# Side-chain swaps in a minibinder for a DUF2769 protein

The target was a DUF2769 domain-containing protein from Methanobacteriaceae, possibly represented here by a single domain. The site combined short helical stretches with neighboring loops.

Target sequence: MDKFEELIAELNELSDEDKNQRIRELEADCVCPICPTFNQCAKDAGENIFCLKEESNCINTEKGCMCPTCPFAAAYKIGVIHNFYCKRGGELKQREG

Starting 79-residue minibinder: GPLTEEDEKVIEKFAEFMKKFSKELVDYFVSYFEKNGAEAAARFMLANGFASRKTVERLAKNPEFREAVKKILEEVKNQ

Folding the sequences together gives this model.
């Protein structure tokens, strides 16, 4: 089980409240809001950390991907083989394909 | 080893991509690549579709690639 799978398992063991708090902590390292592919619609909707959550309802065009340089993605060893999570789906979704 | 014509095209795509960003984002990328080296730039190129995995793995170990990346980072810092 890799580091990302361990994170998912950890989150699934938490209460909803504790999971939400853990996710807020992880969002602190998220660089999606400064990514060239991120847009105002996503910002107004409060969307981020797409790799852990799911693809955006706002983002339709890939304009470059920062995931390989993201501290969160690097820490959990994702963001290179799978990327553009904001458009293509989160890490778990992309692992299924 | 010397960079091939294909390698130079990959590096040119990276340079053009880096030139499109705001100052804040350029500063982020430059800091990241300076800290993490040419291997990090190669992984970025792979993720963004500039080169195949085979090409990226070879470039990551090439001293001429390392120098080319360093030059690009200096150029974009100064634009």

All structures and outcomes were computed by prediction, and none was measured. Each mutant was built from and compared with the template, the best design up to that point. Residues belong to the binder unless assigned to the target.

## R43D

R43 lay in helix 3 of the starting design, which had no reliably placed binding mode. The mutant came out ahead in the prediction and became the template. D43 rested against target V80, suggesting that a shorter side chain, or the reversed charge, was easier to accommodate there.

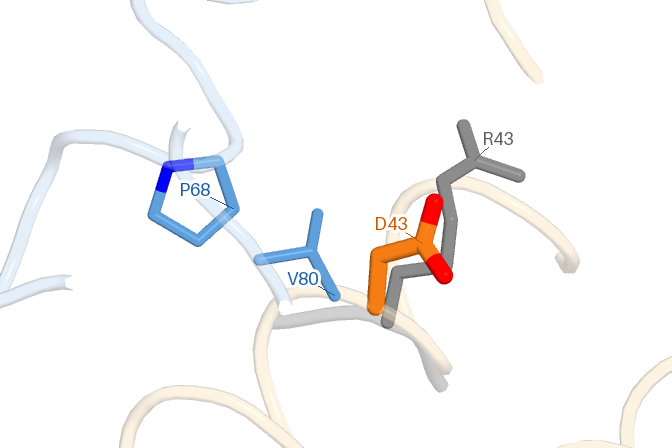
R43D near target P68 and V80, with the old side chain gray, the new one orange and target residues blue. The close-ups each come from a single predicted structure, whose polar contacts are dashed; the text counts only contacts that most of the models share.

## F17A + F44G

F17 in helix 1 lay against target G64, and F44 in helix 3 against target T69. This mutant underperformed badly in silico and could not be placed with confidence. Removing the rings probably stripped away packing surface, and glycine may also have loosened helix 3.

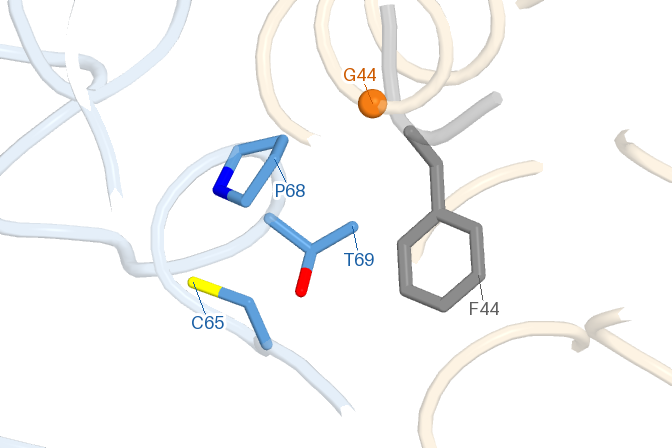
F44G beside target C65, P68 and T69.

## D43I + A47H

In helix 3, D43 touched target V80, while A47 nestled against target P68 and N83. The mutant fell far behind in the prediction, leaving its placement uncertain. Histidine may have crowded the space that alanine occupied, although isoleucine could also have been responsible.

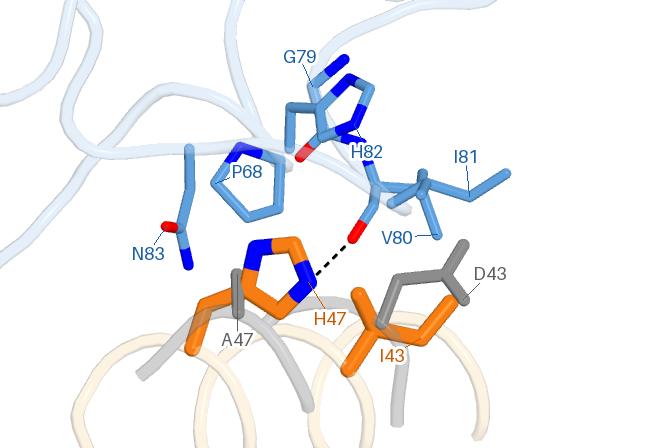
D43I and A47H near target P68, V80 and N83.

## M45F

M45, in helix 3, made no consistent contact with the target. Predicted affinity decreased, and no reliable binding mode remained. Any effect was presumably indirect, since the contacts offered no explanation.

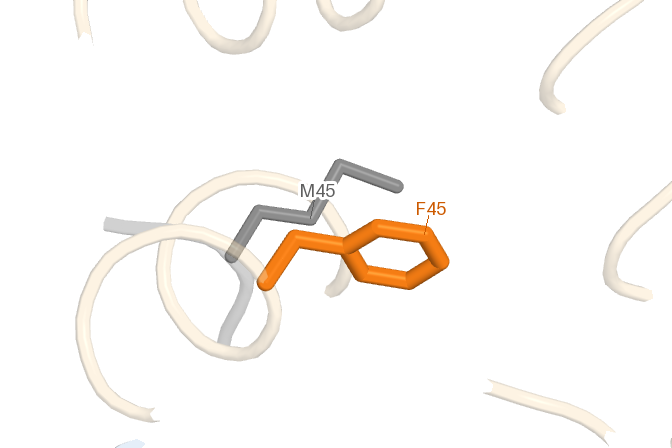
M45F, with no target residue close enough to draw.

## F29W + A47E

F29 in helix 2 leaned on target M66 and T69, and A47 on target P68 and N83. The mutant was predicted to bind much more weakly, with no well-defined position. Both swaps added bulk at existing contacts, and glutamate may have brought a charge into a sheltered spot.

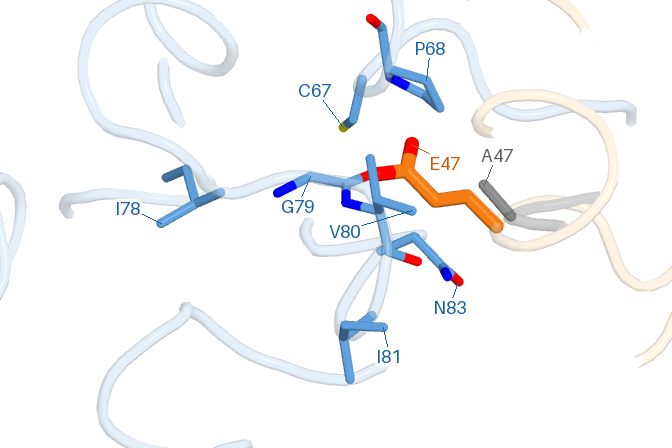
A47E, laid onto the earlier design's pose, near target P68, V80 and N83.

## F21Q + Y28H

F21, in a loop, touched target P36. Y28 in helix 2 lay against target V31, I34 and M66 and hydrogen-bonded to the backbone of target T69. Predicted affinity increased sharply, and the mutant became the template.

Q21 stayed on target P36. H28 packed against target I34 and T69, kept the backbone bond and also hydrogen-bonded to the threonine side chain. F17 reached target P36 and F44 reached target M66, while F29 left target M66 and F33 left target T69. The compact, polar imidazole plausibly suited the threonine, but the glutamine's share of the gain was not separated.

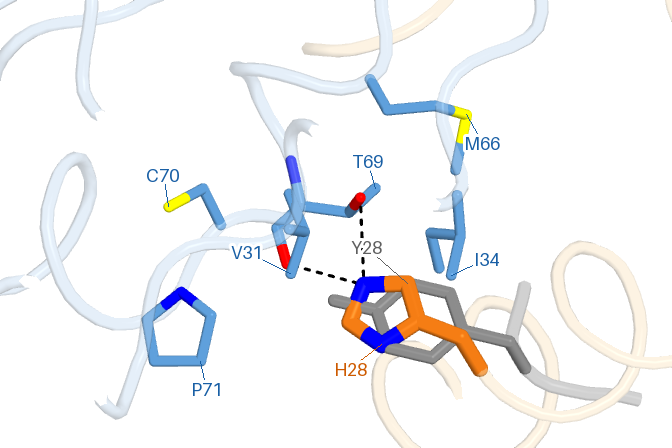
Y28H among target V31, I34, M66 and T69.

## L25V + A47I

L25 in helix 2 bridged target P36 and M66, and A47 met target P68 and N83. The mutant came out behind in the prediction. The shorter V25 lost target P36, whereas I47 added target C65 and V80, and F44 slipped off target M66. The extra contacts may have reflected crowding more than a good fit.

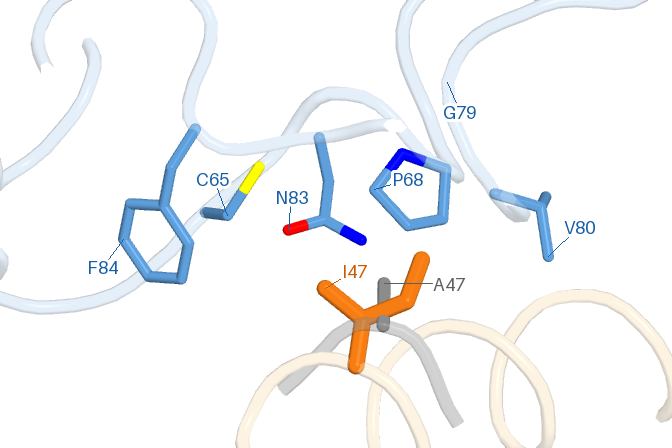
A47I near target C65, P68, V80 and N83.

## E24R + A47N

E24 in helix 2 only grazed target I34, while A47 sat against target P68 and N83. Predicted affinity decreased steeply. Yet R24 packed against target I34, and N47 hydrogen-bonded to target N83 and the backbone of target V80. D43 lost its contact with that valine. The new bonds may not have repaid the cost of burying an amide, or the charge reversal may have been unfavorable.

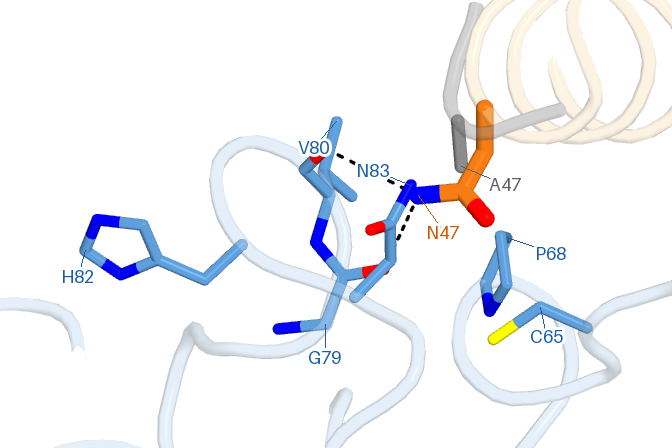
A47N near target P68, V80 and N83.

## M45F with Q21 and H28 present

M45 still had no regular partner on the target. This time the mutant finished about level in the prediction, and the template was retained. F45 also stayed clear of the target, though Y32 picked up target P68. The cost of this swap apparently depended on the surrounding design.

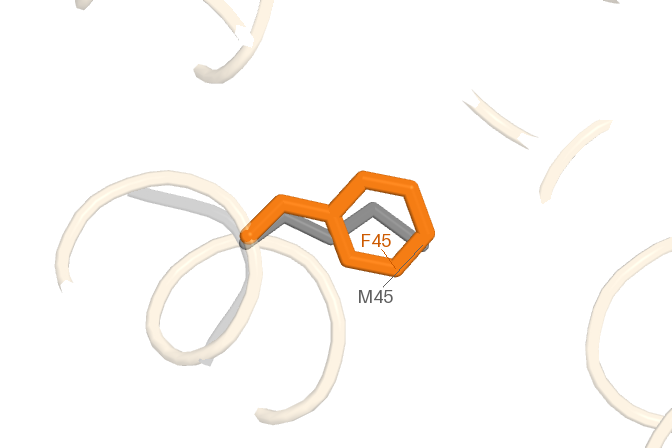
M45F, with no target residue within drawing range.

## D43E + A47G

D43 lay on target V80, and A47 on target P68 and N83. The mutant underperformed in silico. E43 merely brushed target P68 and V80, while G47 made a backbone hydrogen bond to target N83 but lacked alanine's packing. The methyl group may have been useful filler, or the longer acid a poorer fit.

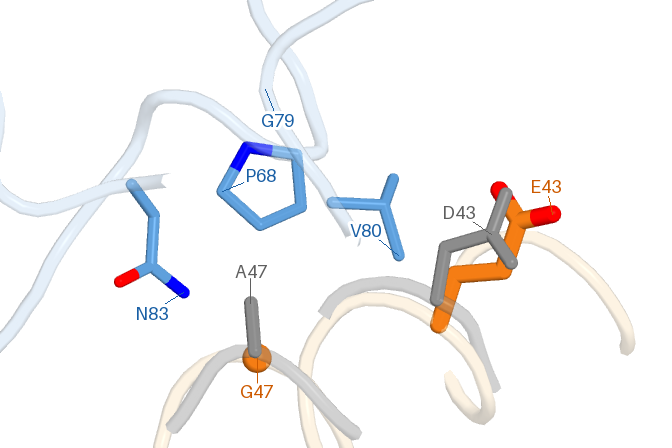
D43E and A47G near target P68, V80 and N83.

## F29L + N48W

F29 touched target T69. N48 in helix 3 packed against target C65 and hydrogen-bonded to its backbone. The mutant was predicted to bind far more weakly and had no dependable orientation. Tryptophan probably could not reproduce the small amide's bond, and leucine's loss of the ring may have compounded this.

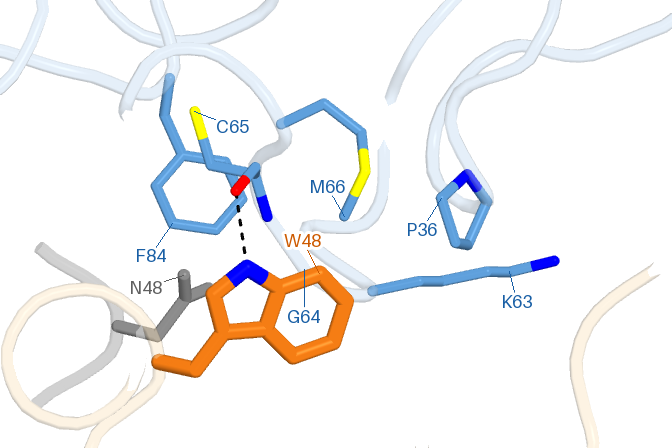
N48W near target G64, C65 and M66.

## H28Q + D43Y

H28 packed against target I34 and T69, bonding to the threonine's backbone and side chain, while D43 touched target V80. The mutant came out far behind in the prediction. Q28 touched target V31 and I34 and kept the backbone bond, but lost the side-chain bond. Y43 still met target V80. Either the missing bond or tyrosine's bulk could have accounted for the drop.

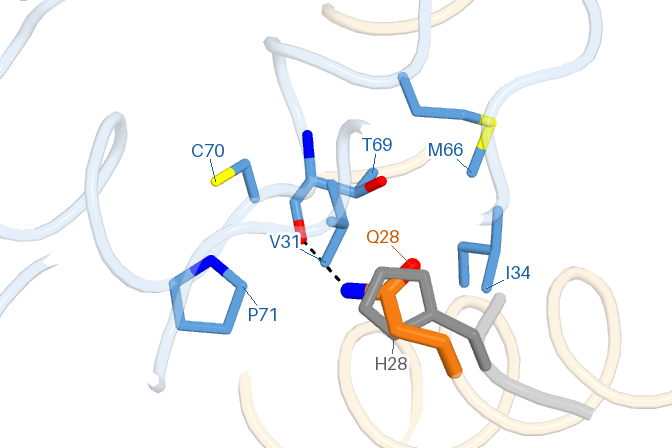
H28Q among target V31, I34, M66 and T69.

## Q21L + L46M

Q21 rested on target P36, and L46 in helix 3 on target V80. Predicted affinity decreased greatly. L21 scarcely reached the proline, M46 kept the valine contact, and L25 gained target I34 and C35. These modest shifts did not readily explain so large a loss.

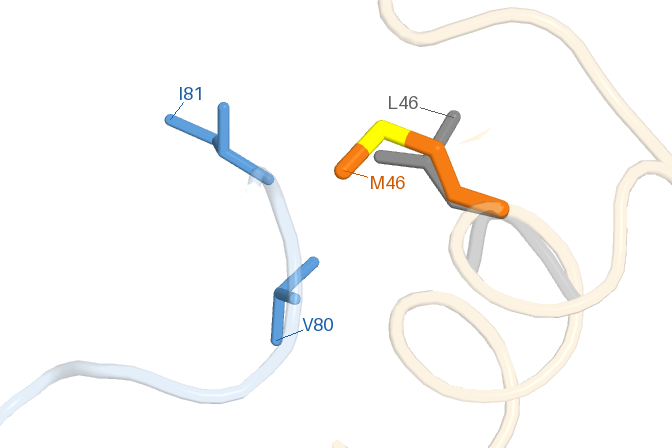
L46M beside target V80 and I81.

## F29Y + Y32L

F29 and Y32, both in helix 2, pressed against target T69. The mutant underperformed severely in silico, and its position became uncertain. The added hydroxyl at 29 may have lacked room, or leucine at 32 may have covered the threonine less well than a ring.

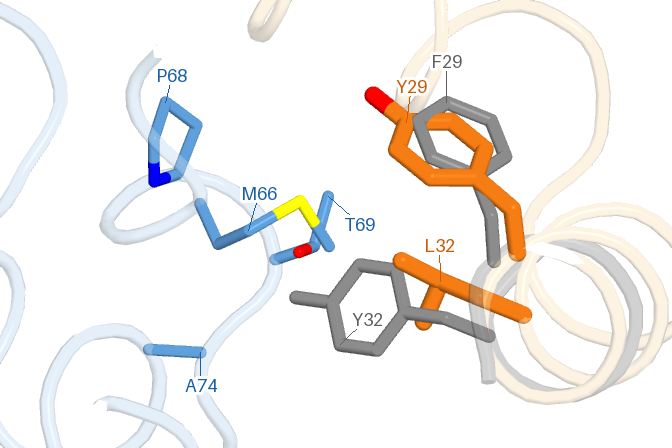
F29Y and Y32L near target M66, P68 and T69.

## H28F

H28 supplied packing against target I34 and T69 and hydrogen bonding to the latter. This single swap was predicted to bind much more weakly. F28 touched target V31, I34, M66 and T69 but made no hydrogen bonds, and Q21 lost target P36. Broader nonpolar contact seemingly could not replace histidine's polar interactions.

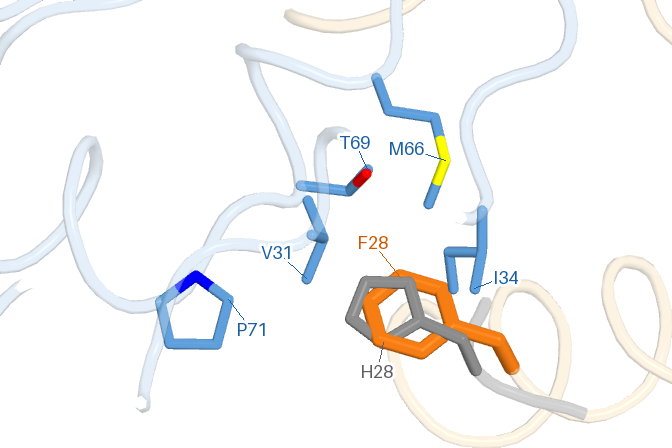
H28F among target V31, I34, M66 and T69.

## R53E + V56A

In helix 4, R53 just reached target I81, and V56 had no consistent target contact. Predicted affinity was essentially unchanged, so the template stayed. Neither new residue engaged the target steadily, as might be expected of peripheral positions.

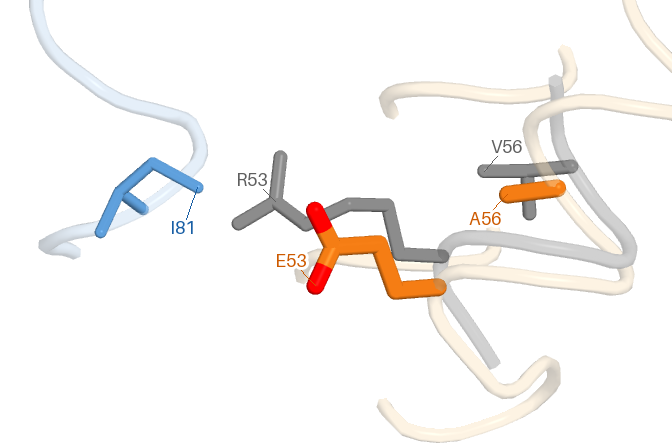
R53E and V56A near target I81.

## A40G + R53M

A40 in helix 3 had no lasting target contact, and R53 skimmed target I81. The mutant outperformed the template in silico and replaced it. G40 remained out of contact and M53 marginal, but Y32 gained target P68 and F44 gained target T69. The benefit may have come from a small adjustment in how the helices sat, and neither swap could be credited alone.

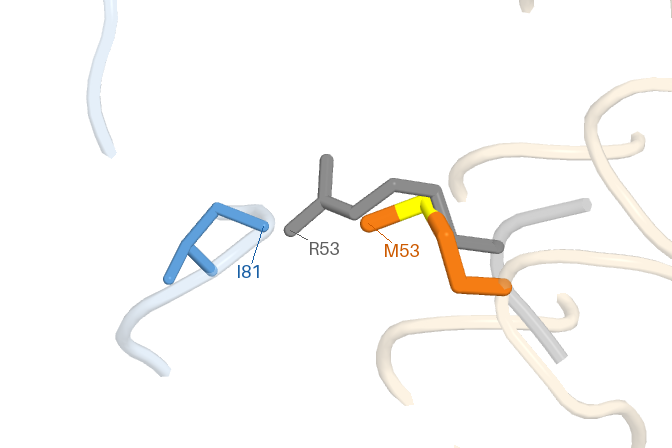
R53M beside target I81.

## E24L + F44I

E24 now packed against target I34, and F44 spanned target M66 and T69. The mutant was predicted to bind more weakly. L24 kept the isoleucine contact and I44 added target P68, but H28 no longer packed on target T69 and Y32 lost target P68. The swaps may have shifted helix 2 from its preferred position.

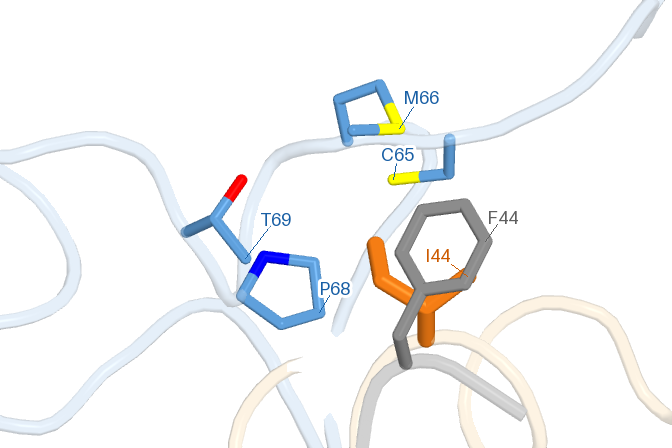
F44I near target C65, M66, P68 and T69.

## The final design

The best design carried F21Q + Y28H + A40G + R43D + R53M. It came out far ahead of the start in the prediction and had a confidently modelled interface.

Final sequence: GPLTEEDEKVIEKFAEFMKKQSKELVDHFVSYFEKNGAEGAADFMLANGFASMKTVERLAKNPEFREAVKKILEEVKNQ

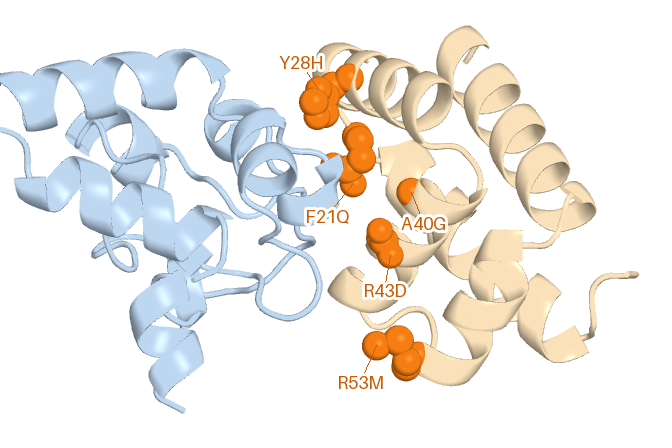
The final complex, with the target pale blue, the binder pale orange and side chains that differ from the start as orange spheres.

## What the target wanted from a binder

The predictions favored a largely nonpolar interface with well-placed hydrogen bonds. H28 bonded to target T69 and packed against target I34, and N48 bonded to the backbone of target C65. Around them, the rings of F29, Y32 and F44 covered target M66, P68 and T69. F17, Q21 and L25 gathered around target P36, with E24 against target I34.

On helix 3, the predictions favored compact side chains: aspartate at 43 against target V80, and alanine at 47 against target P68 and N83. Every mutant that replaced A47 fell behind, although each carried a second swap. The clearest thing to avoid was a nonpolar ring at 28, which was tested alone. Paired swaps also argued against removing the interface rings, enlarging 43, 47 or 48, or putting glycine at 47. Added contacts alone were a poor guide to predicted affinity.